# Redesigning a minibinder against a Clp ATPase C-terminal domain

The starting design is a helical minibinder of 93 residues that rests its first and fourth helices against a Clp ATPase C-terminal domain-containing protein from Pentapetalae. All structures and binding effects here are computed estimates that only experiments could confirm.

Target sequence: MNRIDEYIVFQPLDLKAISKIVEFQMGRVKKMLEQKKMNLEYTKEALDLLAQLGFDPNNGARPVKRVIQEIVKKEISLKLLKGEFAEEDTILLDVDQTNNKLVIKKLEIDNAQVEEMVA

Starting binder: SPEARREAAFLKGVLEALEKDLTNEQLSSLINEFLDFYKEKSAKKGLEELYEEFKRKIRSIEKEIKENPEKRKKLLKKLVNAMIRLVIRVRNN

Modelled complex:
């Protein structure tokens, strides 16, 4: 560790800045899936939870990329291998509000699902 | 919230209508109603560019439905998917 010339003092990032980094990284994931002819959408709650999980008071937004890789990309890859998605399907990243956990599901289009989504 | 309930009722009505055997004219009318509703909501949030992007996608799918009656069921699924993606994007902001 360089003590003087290489020491960089980072100011703590606020949650707003981290949320923008999350949006940028998730946008890249979305484009990657679009190249495979799949759509990705995510709720505001999912982005907010990702920002919370990727924020470290001592390291700022450094963990954001790792969190997205481990929680989002890995899980989507596992579901793809299991055949849970087909071309033109939309993958939805949401939050299970009861357990405060990210969930990855296939966007299903029926009246009950629409009511849950907007309620 | 009363606004969320109104939106849910509107979307339920749109989805129920899309399950019926609509003529191309009825389909266009229903799509116009959906787009008009979300044009207003998008404008209130400053999301005009996002709205126009999805409008183009939805219109493109509408054209495909009219040109490919043998694929209508599959293309209607694609249409509803695009509609719900707009709903999610507008709600997120």
């Amino acid at each position: 560790m360089n003590r003087i010339d290489e020491y960089i003092v980072f100011q703590p990032l606020d949650l707003k800045a981290i949320s923008k980094i999350v949006e940028f990284q998730m946008g890249r994931v979305k484009k990657m899936l679009e190249q495979k002819k799949m759509n990705l959408e995510y709720t505001k709650e999912a982005l907010d939870l990702l920002a919370q999980l990727g924020f470290d008071p001592n390291n700022g937004a450094r963990p954001v990329k790792r969190v997205i890789q481990e929680i989002v990309k890995k899980e989507i890859s596992l579901k793809l291998l299991k055949g849970e998605f087909a071309e033109e399907d939309t993958i939805l990243l949401d939050v299970d509000q009861t357990n405060n956990k990210l969930v990855i599901k296939k966007l299903e289009i029926d009246n009950a699902q629409v009511e849950e989504m907007v309620a | 919230s009363p606004e969320a309930r109104r939106e849910a009722a509107f979307l339920k009505g749109v989805l129920e209508a899309l399950e019926k055997d609509l003529t191309n004219e009825q389909l266009s009318s229903l799509i116009n109603e959906f787009l008009d509703f979300y044009k207003e909501k998008s404008a209130k949030k400053g999301l005009e560019e996002l709205y126009e992007e999805f409008k183009r996608k939805i219109r493109s799918i509408e054209k495909e439905i009219k040109e490919n009656p043998e694929k209508r069921k599959k293309l209607l699924k694609k249409l509803v998917n695009a509609m719900i993606r707009l709903v999610i994007r507008v709600r997120n902001n």

On binder helix 1, Glu7, Leu11 and Lys12 lie against Val118, Val114 and Asn111, respectively, in the target's last helix. On helix 4, Val80 meets target Ile109, and Ile84 meets target Leu107 and Met117. The remainder of helix 4 crosses a more polar surface, where Arg85 forms a salt bridge with target Glu41 and Asn92 hydrogen-bonds to the backbone of target Tyr42 and Lys44.

Every replacement is in the binder. Each round is built on and compared with the running best, initially the starting design.

## Round 1

p.Leu15Met + p.Asn92Tyr is expected to reduce affinity, and no reliable binding pose emerges. Leu15 only grazes the target, whereas Asn92 bonds to the backbone of target Tyr42 and Lys44. A bulky tyrosine may be unable to reproduce the small amide's hydrogen bonds, though the methionine could also contribute.

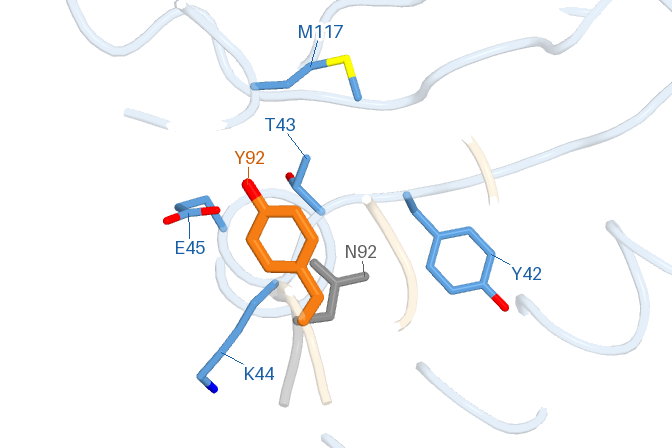
p.Asn92Tyr beside target Tyr42, Thr43 and Lys44, with the old side chain gray, the new one orange and target residues blue. Dashes in these pictures mark polar contacts in a single prediction; the text goes by what most predictions agree on, which may be fewer bonds.

## Round 2

With p.Leu11Phe + p.Glu16Thr + p.Arg85Thr + p.Arg91Phe, affinity is expected to fall. The variant has no dependable pose. It gives up the charges that pair Arg85 with target Glu41 and Arg91 with target Glu45, a plausible cost. It also enlarges the side chain facing target Val114 and shortens one that brushes target Asn111.

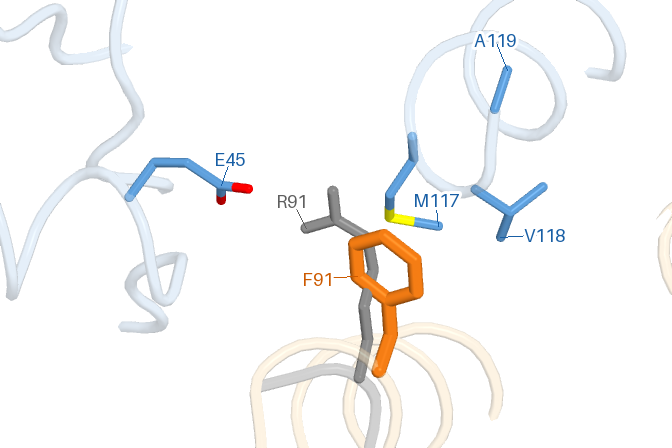
p.Arg91Phe laid onto the earlier design's pose, near target Glu45, Met117 and Val118.

## Round 3

p.Glu7Asp + p.Arg89Lys is expected to reduce affinity, leaving the binder's placement uncertain. Both replacements keep their charge but shorten the reach, which might matter where Glu7 meets target Val118 and Arg89 meets target Glu41. The contacts offer no firmer explanation.

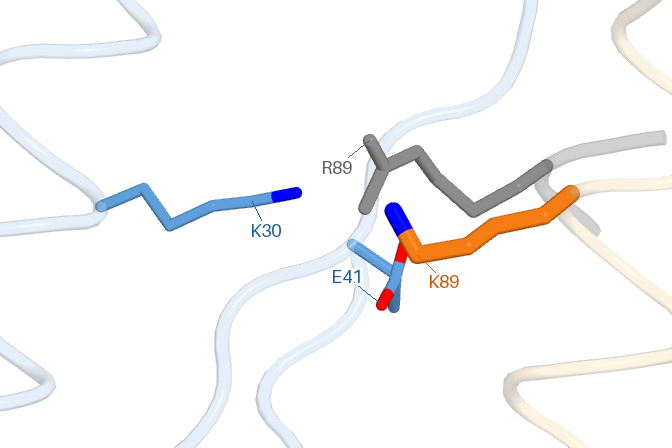
p.Arg89Lys with target Lys30 and Glu41.

## Round 4

Affinity is expected to stay about the same with p.Ala8Gly. Alanine and glycine both just skim target Val118, so the methyl group seems to add little. Binder Arg91 picks up contact with that valine, but the starting design remains the running best.

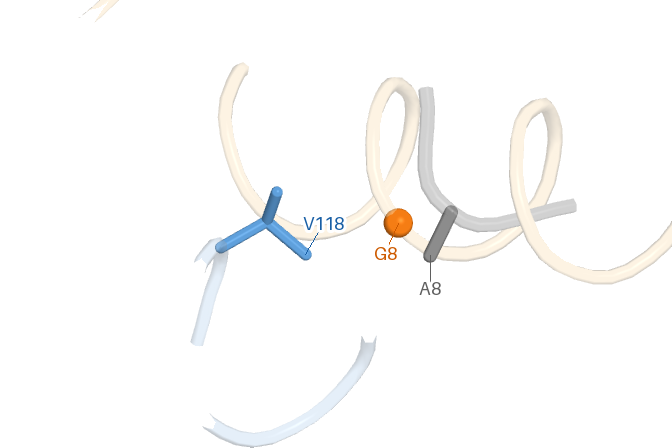
p.Ala8Gly next to target Val118.

## Round 5

p.Ala9Ser is expected to leave affinity essentially unchanged. Neither side chain has a lasting contact with the target, so the added hydroxyl appears to find no partner there. The replacement is not kept.

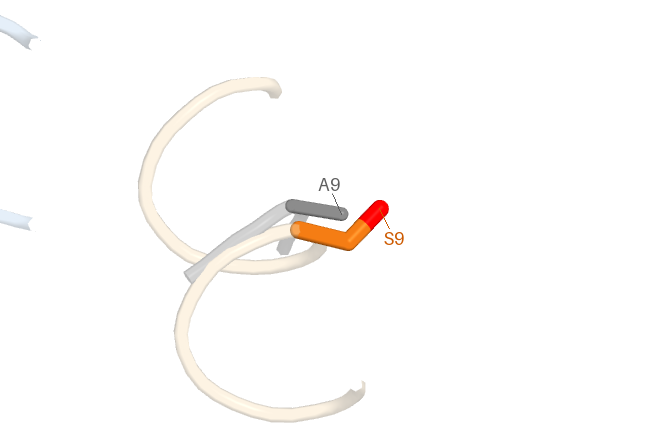
p.Ala9Ser, with no target residue near enough to be drawn.

## Round 6

p.Arg85Leu + p.Arg89Leu is expected to reduce affinity. No convincing complex is modelled. Both arginines lie against target Glu41, and leucine can supply neither Arg85's salt bridge nor its hydrogen bond to target Asn39. Any relief from removing Arg89's positive charge near target Lys30 seems insufficient to compensate.

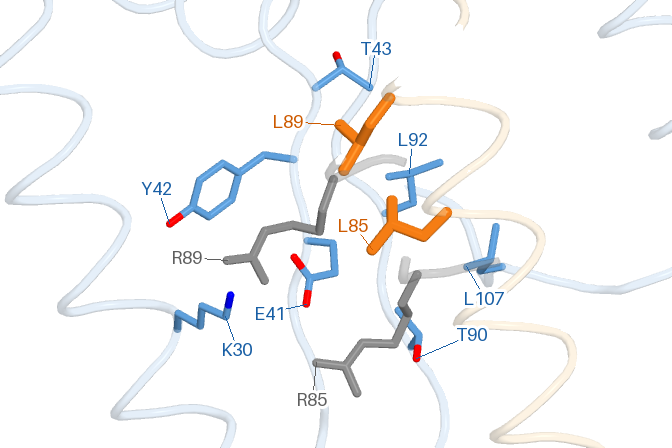
p.Arg85Leu + p.Arg89Leu among target Lys30, Glu41 and Thr90.

## Round 7

Reduced affinity is expected from p.Phe54Tyr + p.Arg85Glu + p.Ile88Val + p.Arg89Ala, which yields no trustworthy pose. Glu85 would put a negative charge beside target Glu41, probably turning attraction into repulsion. The other replacements also border that glutamate, and valine offers less surface than Ile88 to target Met117, so the cause cannot be isolated.

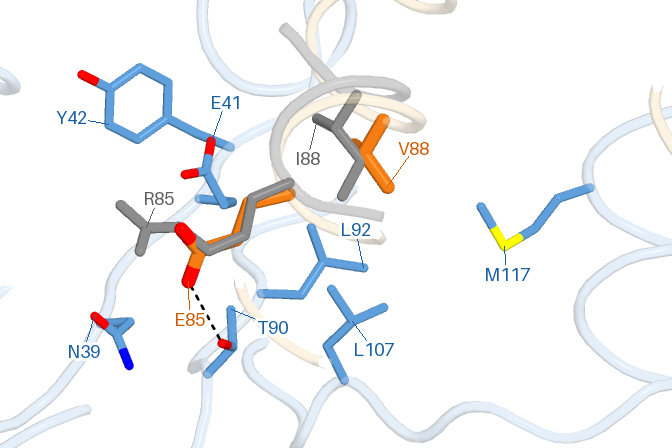
p.Arg85Glu + p.Ile88Val facing target Asn39, Glu41 and Met117.

## Round 8

p.Asn81Gly + p.Asn92Gly is expected to reduce affinity, and the binder finds no clear position. Asn81 hydrogen-bonds to target Thr90, and Asn92 to the backbone of target Tyr42 and Lys44. Glycine removes both amides and may also loosen helix 4.

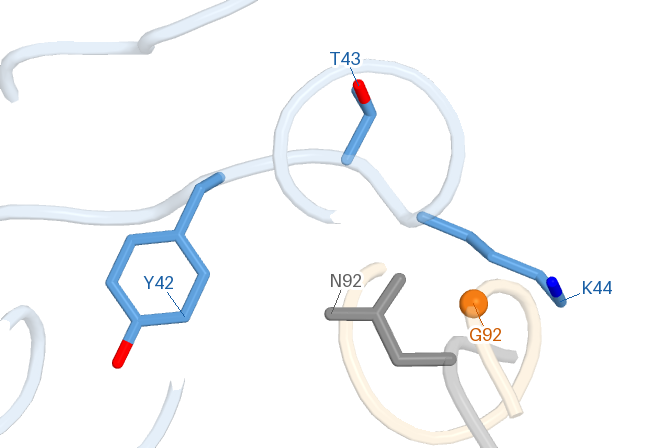
p.Asn92Gly alongside target Tyr42, Thr43 and Lys44.

## Round 9

For p.Lys12Ile + p.Lys77Glu + p.Arg89Ala + p.Asn92Gln, the expectation is reduced affinity, without a reliable pose. Glutamine keeps Asn92's amide but may overshoot the target backbone. Glu77 would bring like charge near target Asp89, while the side chains that meet target Asn111 and Glu41 from positions 12 and 89 turn nonpolar. Any of these could matter.

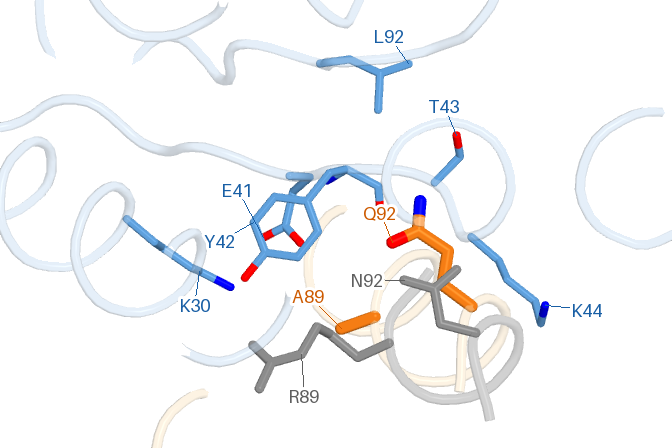
p.Asn92Gln + p.Arg89Ala near target Lys30, Glu41, Tyr42 and Lys44.

## Round 10

p.Lys77Pro + p.Arg85Lys is expected to reduce affinity. The docking becomes uncertain. Lys77 has only a glancing contact with target Asp89, but proline could distort helix 4. Lysine at 85 retains the charge yet lacks arginine's broad guanidinium group, which may help it engage target Asn39 and Glu41 together.

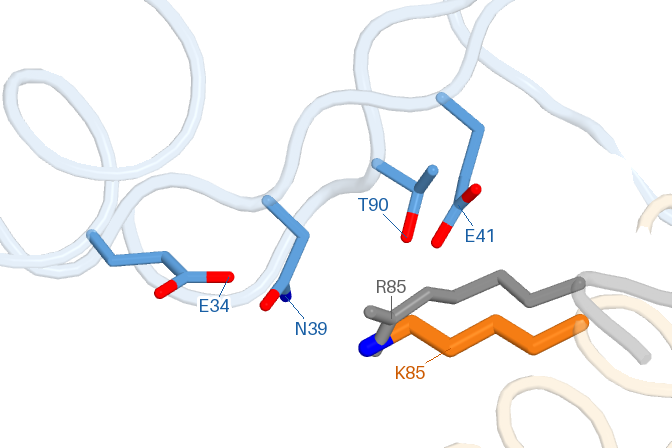
p.Arg85Lys with target Asn39, Glu41 and Thr90.

## Round 11

On its own, p.Lys12Leu is expected to reduce affinity, and no credible pose remains. Lys12 rests against target Asn111. A long side chain with a charged tip may suit this polar spot better than a branched hydrocarbon, consistent with the isoleucine in round 9, although that contact hardly explains losing the pose.

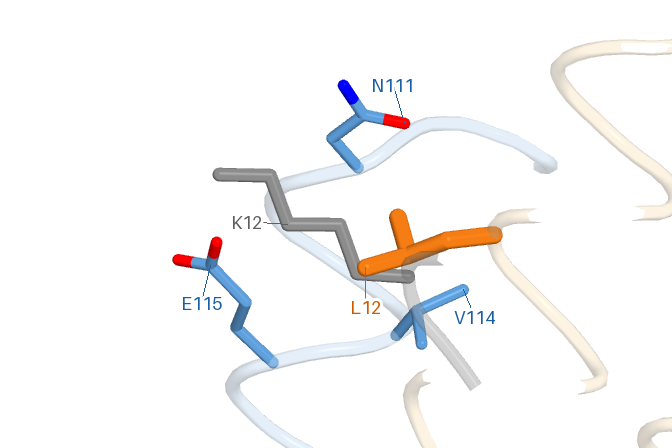
p.Lys12Leu beside target Asn111, Val114 and Glu115.

## Round 12

p.Leu11Tyr + p.Val80Phe is expected to make little difference to affinity. Tyr11 meets target Met117 instead of Val114, and Phe80 extends from target Ile109 to Glu108. Binder Ala8 and Leu15 gain contact with target Val118 and Asp110, respectively. However, Glu7 leaves target Val118, Ile84 leaves target Met117, and Arg91 loses its salt bridge to target Glu45. Gains and losses appear to cancel, and the starting design stays.

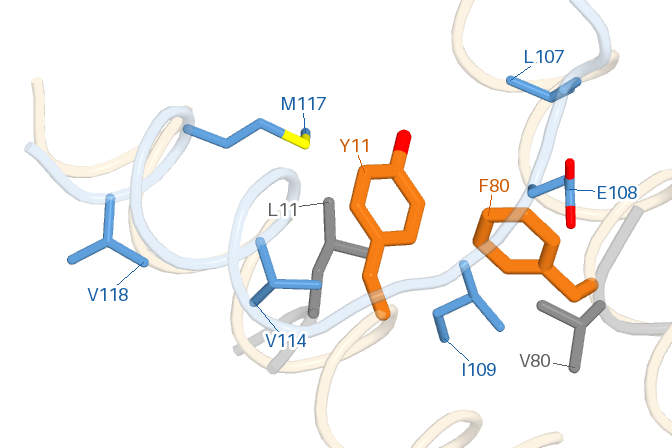
p.Leu11Tyr + p.Val80Phe against target Glu108, Ile109, Val114 and Met117.

## Round 13

p.Ile84Met + p.Val87Ile is expected to enhance affinity and becomes the running best. Met84 retains target Leu107 and Met117 and also reaches Ile109, suggesting that a longer, flexible side chain fits this hydrophobic patch. Ile87 holds no consistent contact, where valine brushed target Met117 and Val118, though an indirect role is possible.

Helix 1 gains too, with Leu11 meeting target Met117, Lys12 meeting target Val114 and Leu15 meeting target Asp110. Glu7's contact with target Val118 and Arg91's salt bridge are lost.

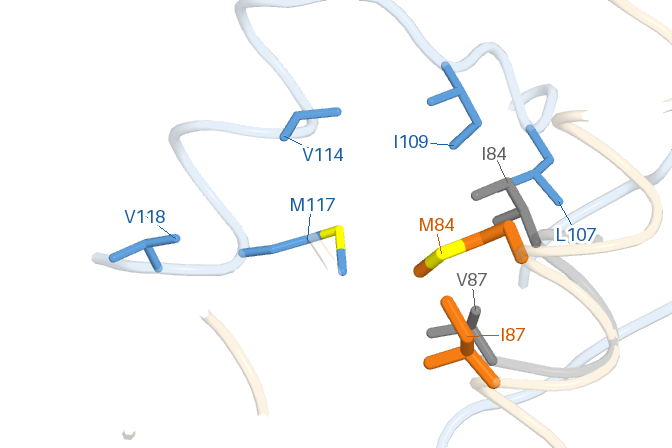
p.Ile84Met + p.Val87Ile with target Leu107, Ile109 and Met117.

## Round 14

p.Leu15Ile + p.Asn81His is expected to reduce affinity sharply, with no dependable pose. In the running best, Leu15 lies on target Ile109 and Asp110, and Asn81 bonds to target Thr90 and the backbone of Leu107. Isoleucine's branch near the backbone or histidine's bulky ring could disturb the fit along this target loop.

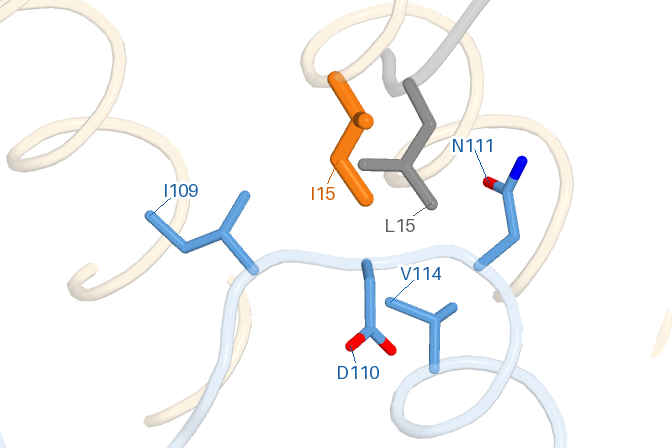
p.Leu15Ile near target Ile109, Asp110, Asn111 and Val114.

## Round 15

p.Val80Gly is expected to enhance affinity greatly and is carried forward. Valine sits against target Ile109, while glycine scarcely touches it. Binder Leu11 and Val14 now meet Ile109 instead, and Ala8 gains target Val118, although Ile88 loses target Glu41.

Removing the side chain seems to let Ile109 settle against helix 1. Size alone is not the rule, since phenylalanine here, together with Tyr11, was about neutral in round 12.

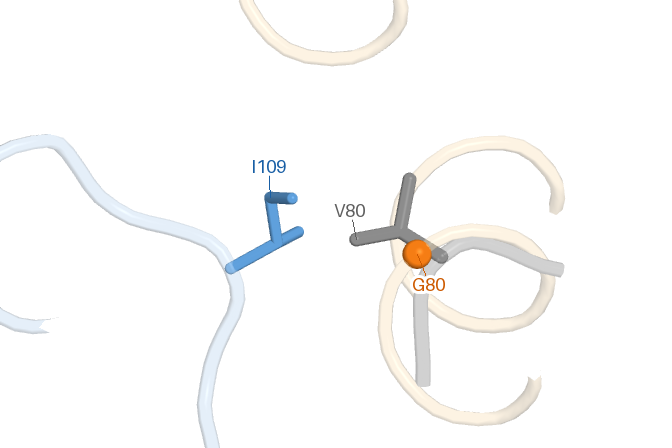
p.Val80Gly beside target Ile109.

## Round 16

Affinity is expected to drop with p.Glu53Arg + p.Met84Ile. Position 53 has no stable target contact either way. Isoleucine at 84 keeps target Leu107, Ile109 and Met117 but loses Glu108. Binder Asn81 gives up target Thr90 for contact with Leu107 and a bond to the Ile109 backbone, while Ala8 and Ile88 lose target Val118 and Leu107, respectively. Methionine's reach is the likelier explanation, though the charge reversal at 53 is not excluded.

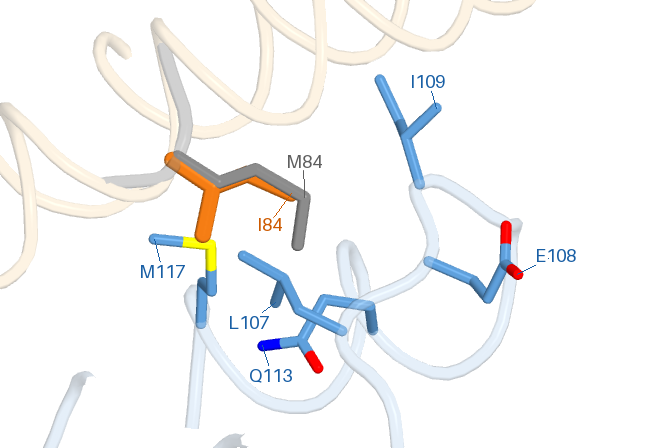
p.Met84Ile among target Leu107, Glu108, Ile109 and Met117.

## Round 17

A large reduction in affinity is expected from p.Leu11Asn + p.Val14Ile + p.Lys77Ala + p.Arg85Met, and no convincing pose is found. Polar asparagine replaces a leucine lying on target Ile109, Val114 and Met117, while methionine cannot keep Arg85's salt bridge to target Glu41. Both are plausible causes, alongside the changes near target Ile109 at positions 14 and 77.

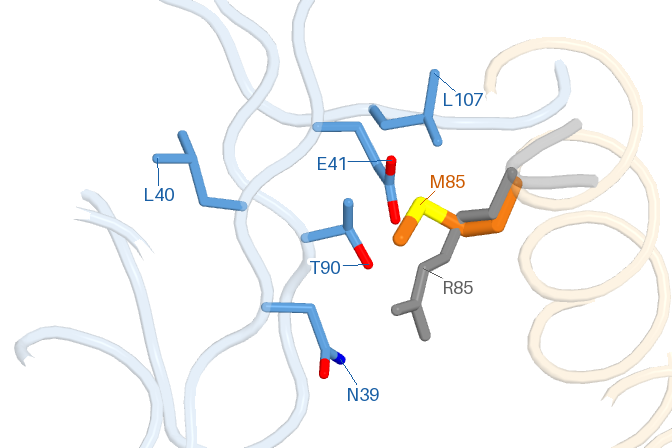
p.Arg85Met laid onto the earlier design's pose, with target Asn39, Glu41 and Thr90.

## Round 18

p.Ile88Thr is expected to reduce affinity. Ile88 packs against target Leu107, whereas threonine only brushes target Tyr42, and binder Ala8 also loses target Val118. The smaller, polar side chain probably leaves the hydrophobic leucine less well covered.

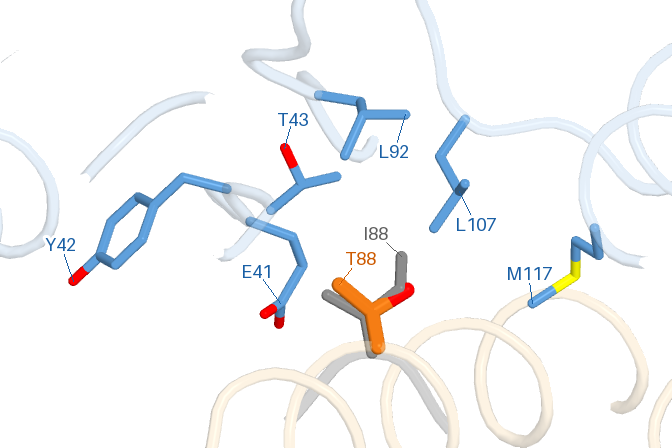
p.Ile88Thr near target Tyr42 and Leu107.

## Round 19

p.Arg5Glu + p.Glu7Tyr + p.Glu48Asp + p.Asn81Val is expected to enhance affinity, making it the running best. Glu7 had no lasting contact by this stage, but Tyr7 lies on target Met117 and Val118 and hydrogen-bonds to the Met117 backbone. Val81 trades asparagine's bonds to target Thr90 and Leu107 for packing against Leu107 and Glu108.

Position 5 loses its faint touch on target Val118, position 48 stays out of contact, and Lys12 leaves target Val114. The new packing at 7 and 81 may account for the gain, but neither replacement is tested alone.

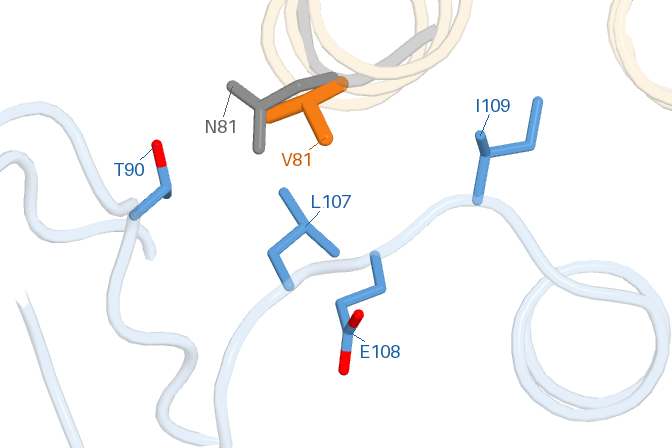
p.Asn81Val with target Thr90, Leu107, Glu108 and Ile109.

## The final design

The best design overall combines the replacements of rounds 13, 15 and 19. It is expected to have much higher affinity than the start, and its interface is predicted with confidence.

Final binder: SPEAERYAAFLKGVLEALEKDLTNEQLSSLINEFLDFYKEKSAKKGLDELYEEFKRKIRSIEKEIKENPEKRKKLLKKLGVAMMRLIIRVRNN

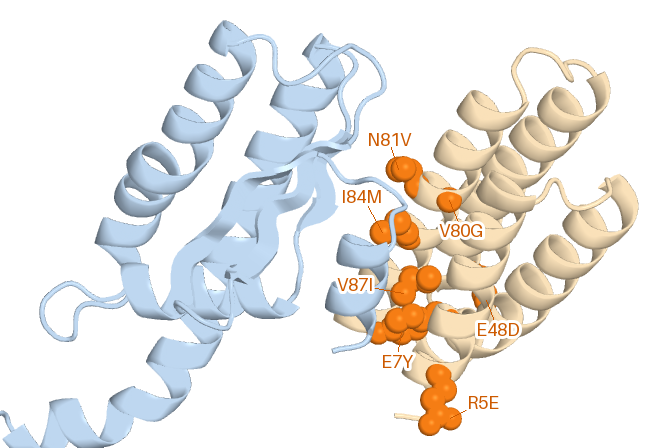
The whole final complex, with the target pale blue, the binder pale orange and side chains that differ from the start as orange spheres.

## What this target wants from a binder

The predictions favor nonpolar cover for target Leu107, Ile109, Val114 and Met117. Binder Leu11, Val14 and Leu15 supply it from helix 1, and Val81, Met84, Ile87 and Ile88 from helix 4. Glycine at 80 gives the clearest gain from a single replacement, apparently by making room for target Ile109. Flexible methionine at 84, compact valine at 81 and tyrosine at 7, which offers both a ring and a hydrogen bond, are favored as parts of combinations.

On the polar side, the predictions favor keeping Arg85 and Arg89, both salt-bridged to target Glu41 in the final design despite the nearby target Lys30. They also favor Asn92 against the backbone of target Tyr42 and Lys44, and Arg91 against that of Met117. Every variant altering these positions has lower predicted affinity, although each carries more than one replacement.

The clearest things to avoid, on these predictions, are leucine in place of Lys12 and a small polar side chain at 88. Combined replacements also argue against a polar residue at 11, a negative charge facing target Glu41 and proline within helix 4.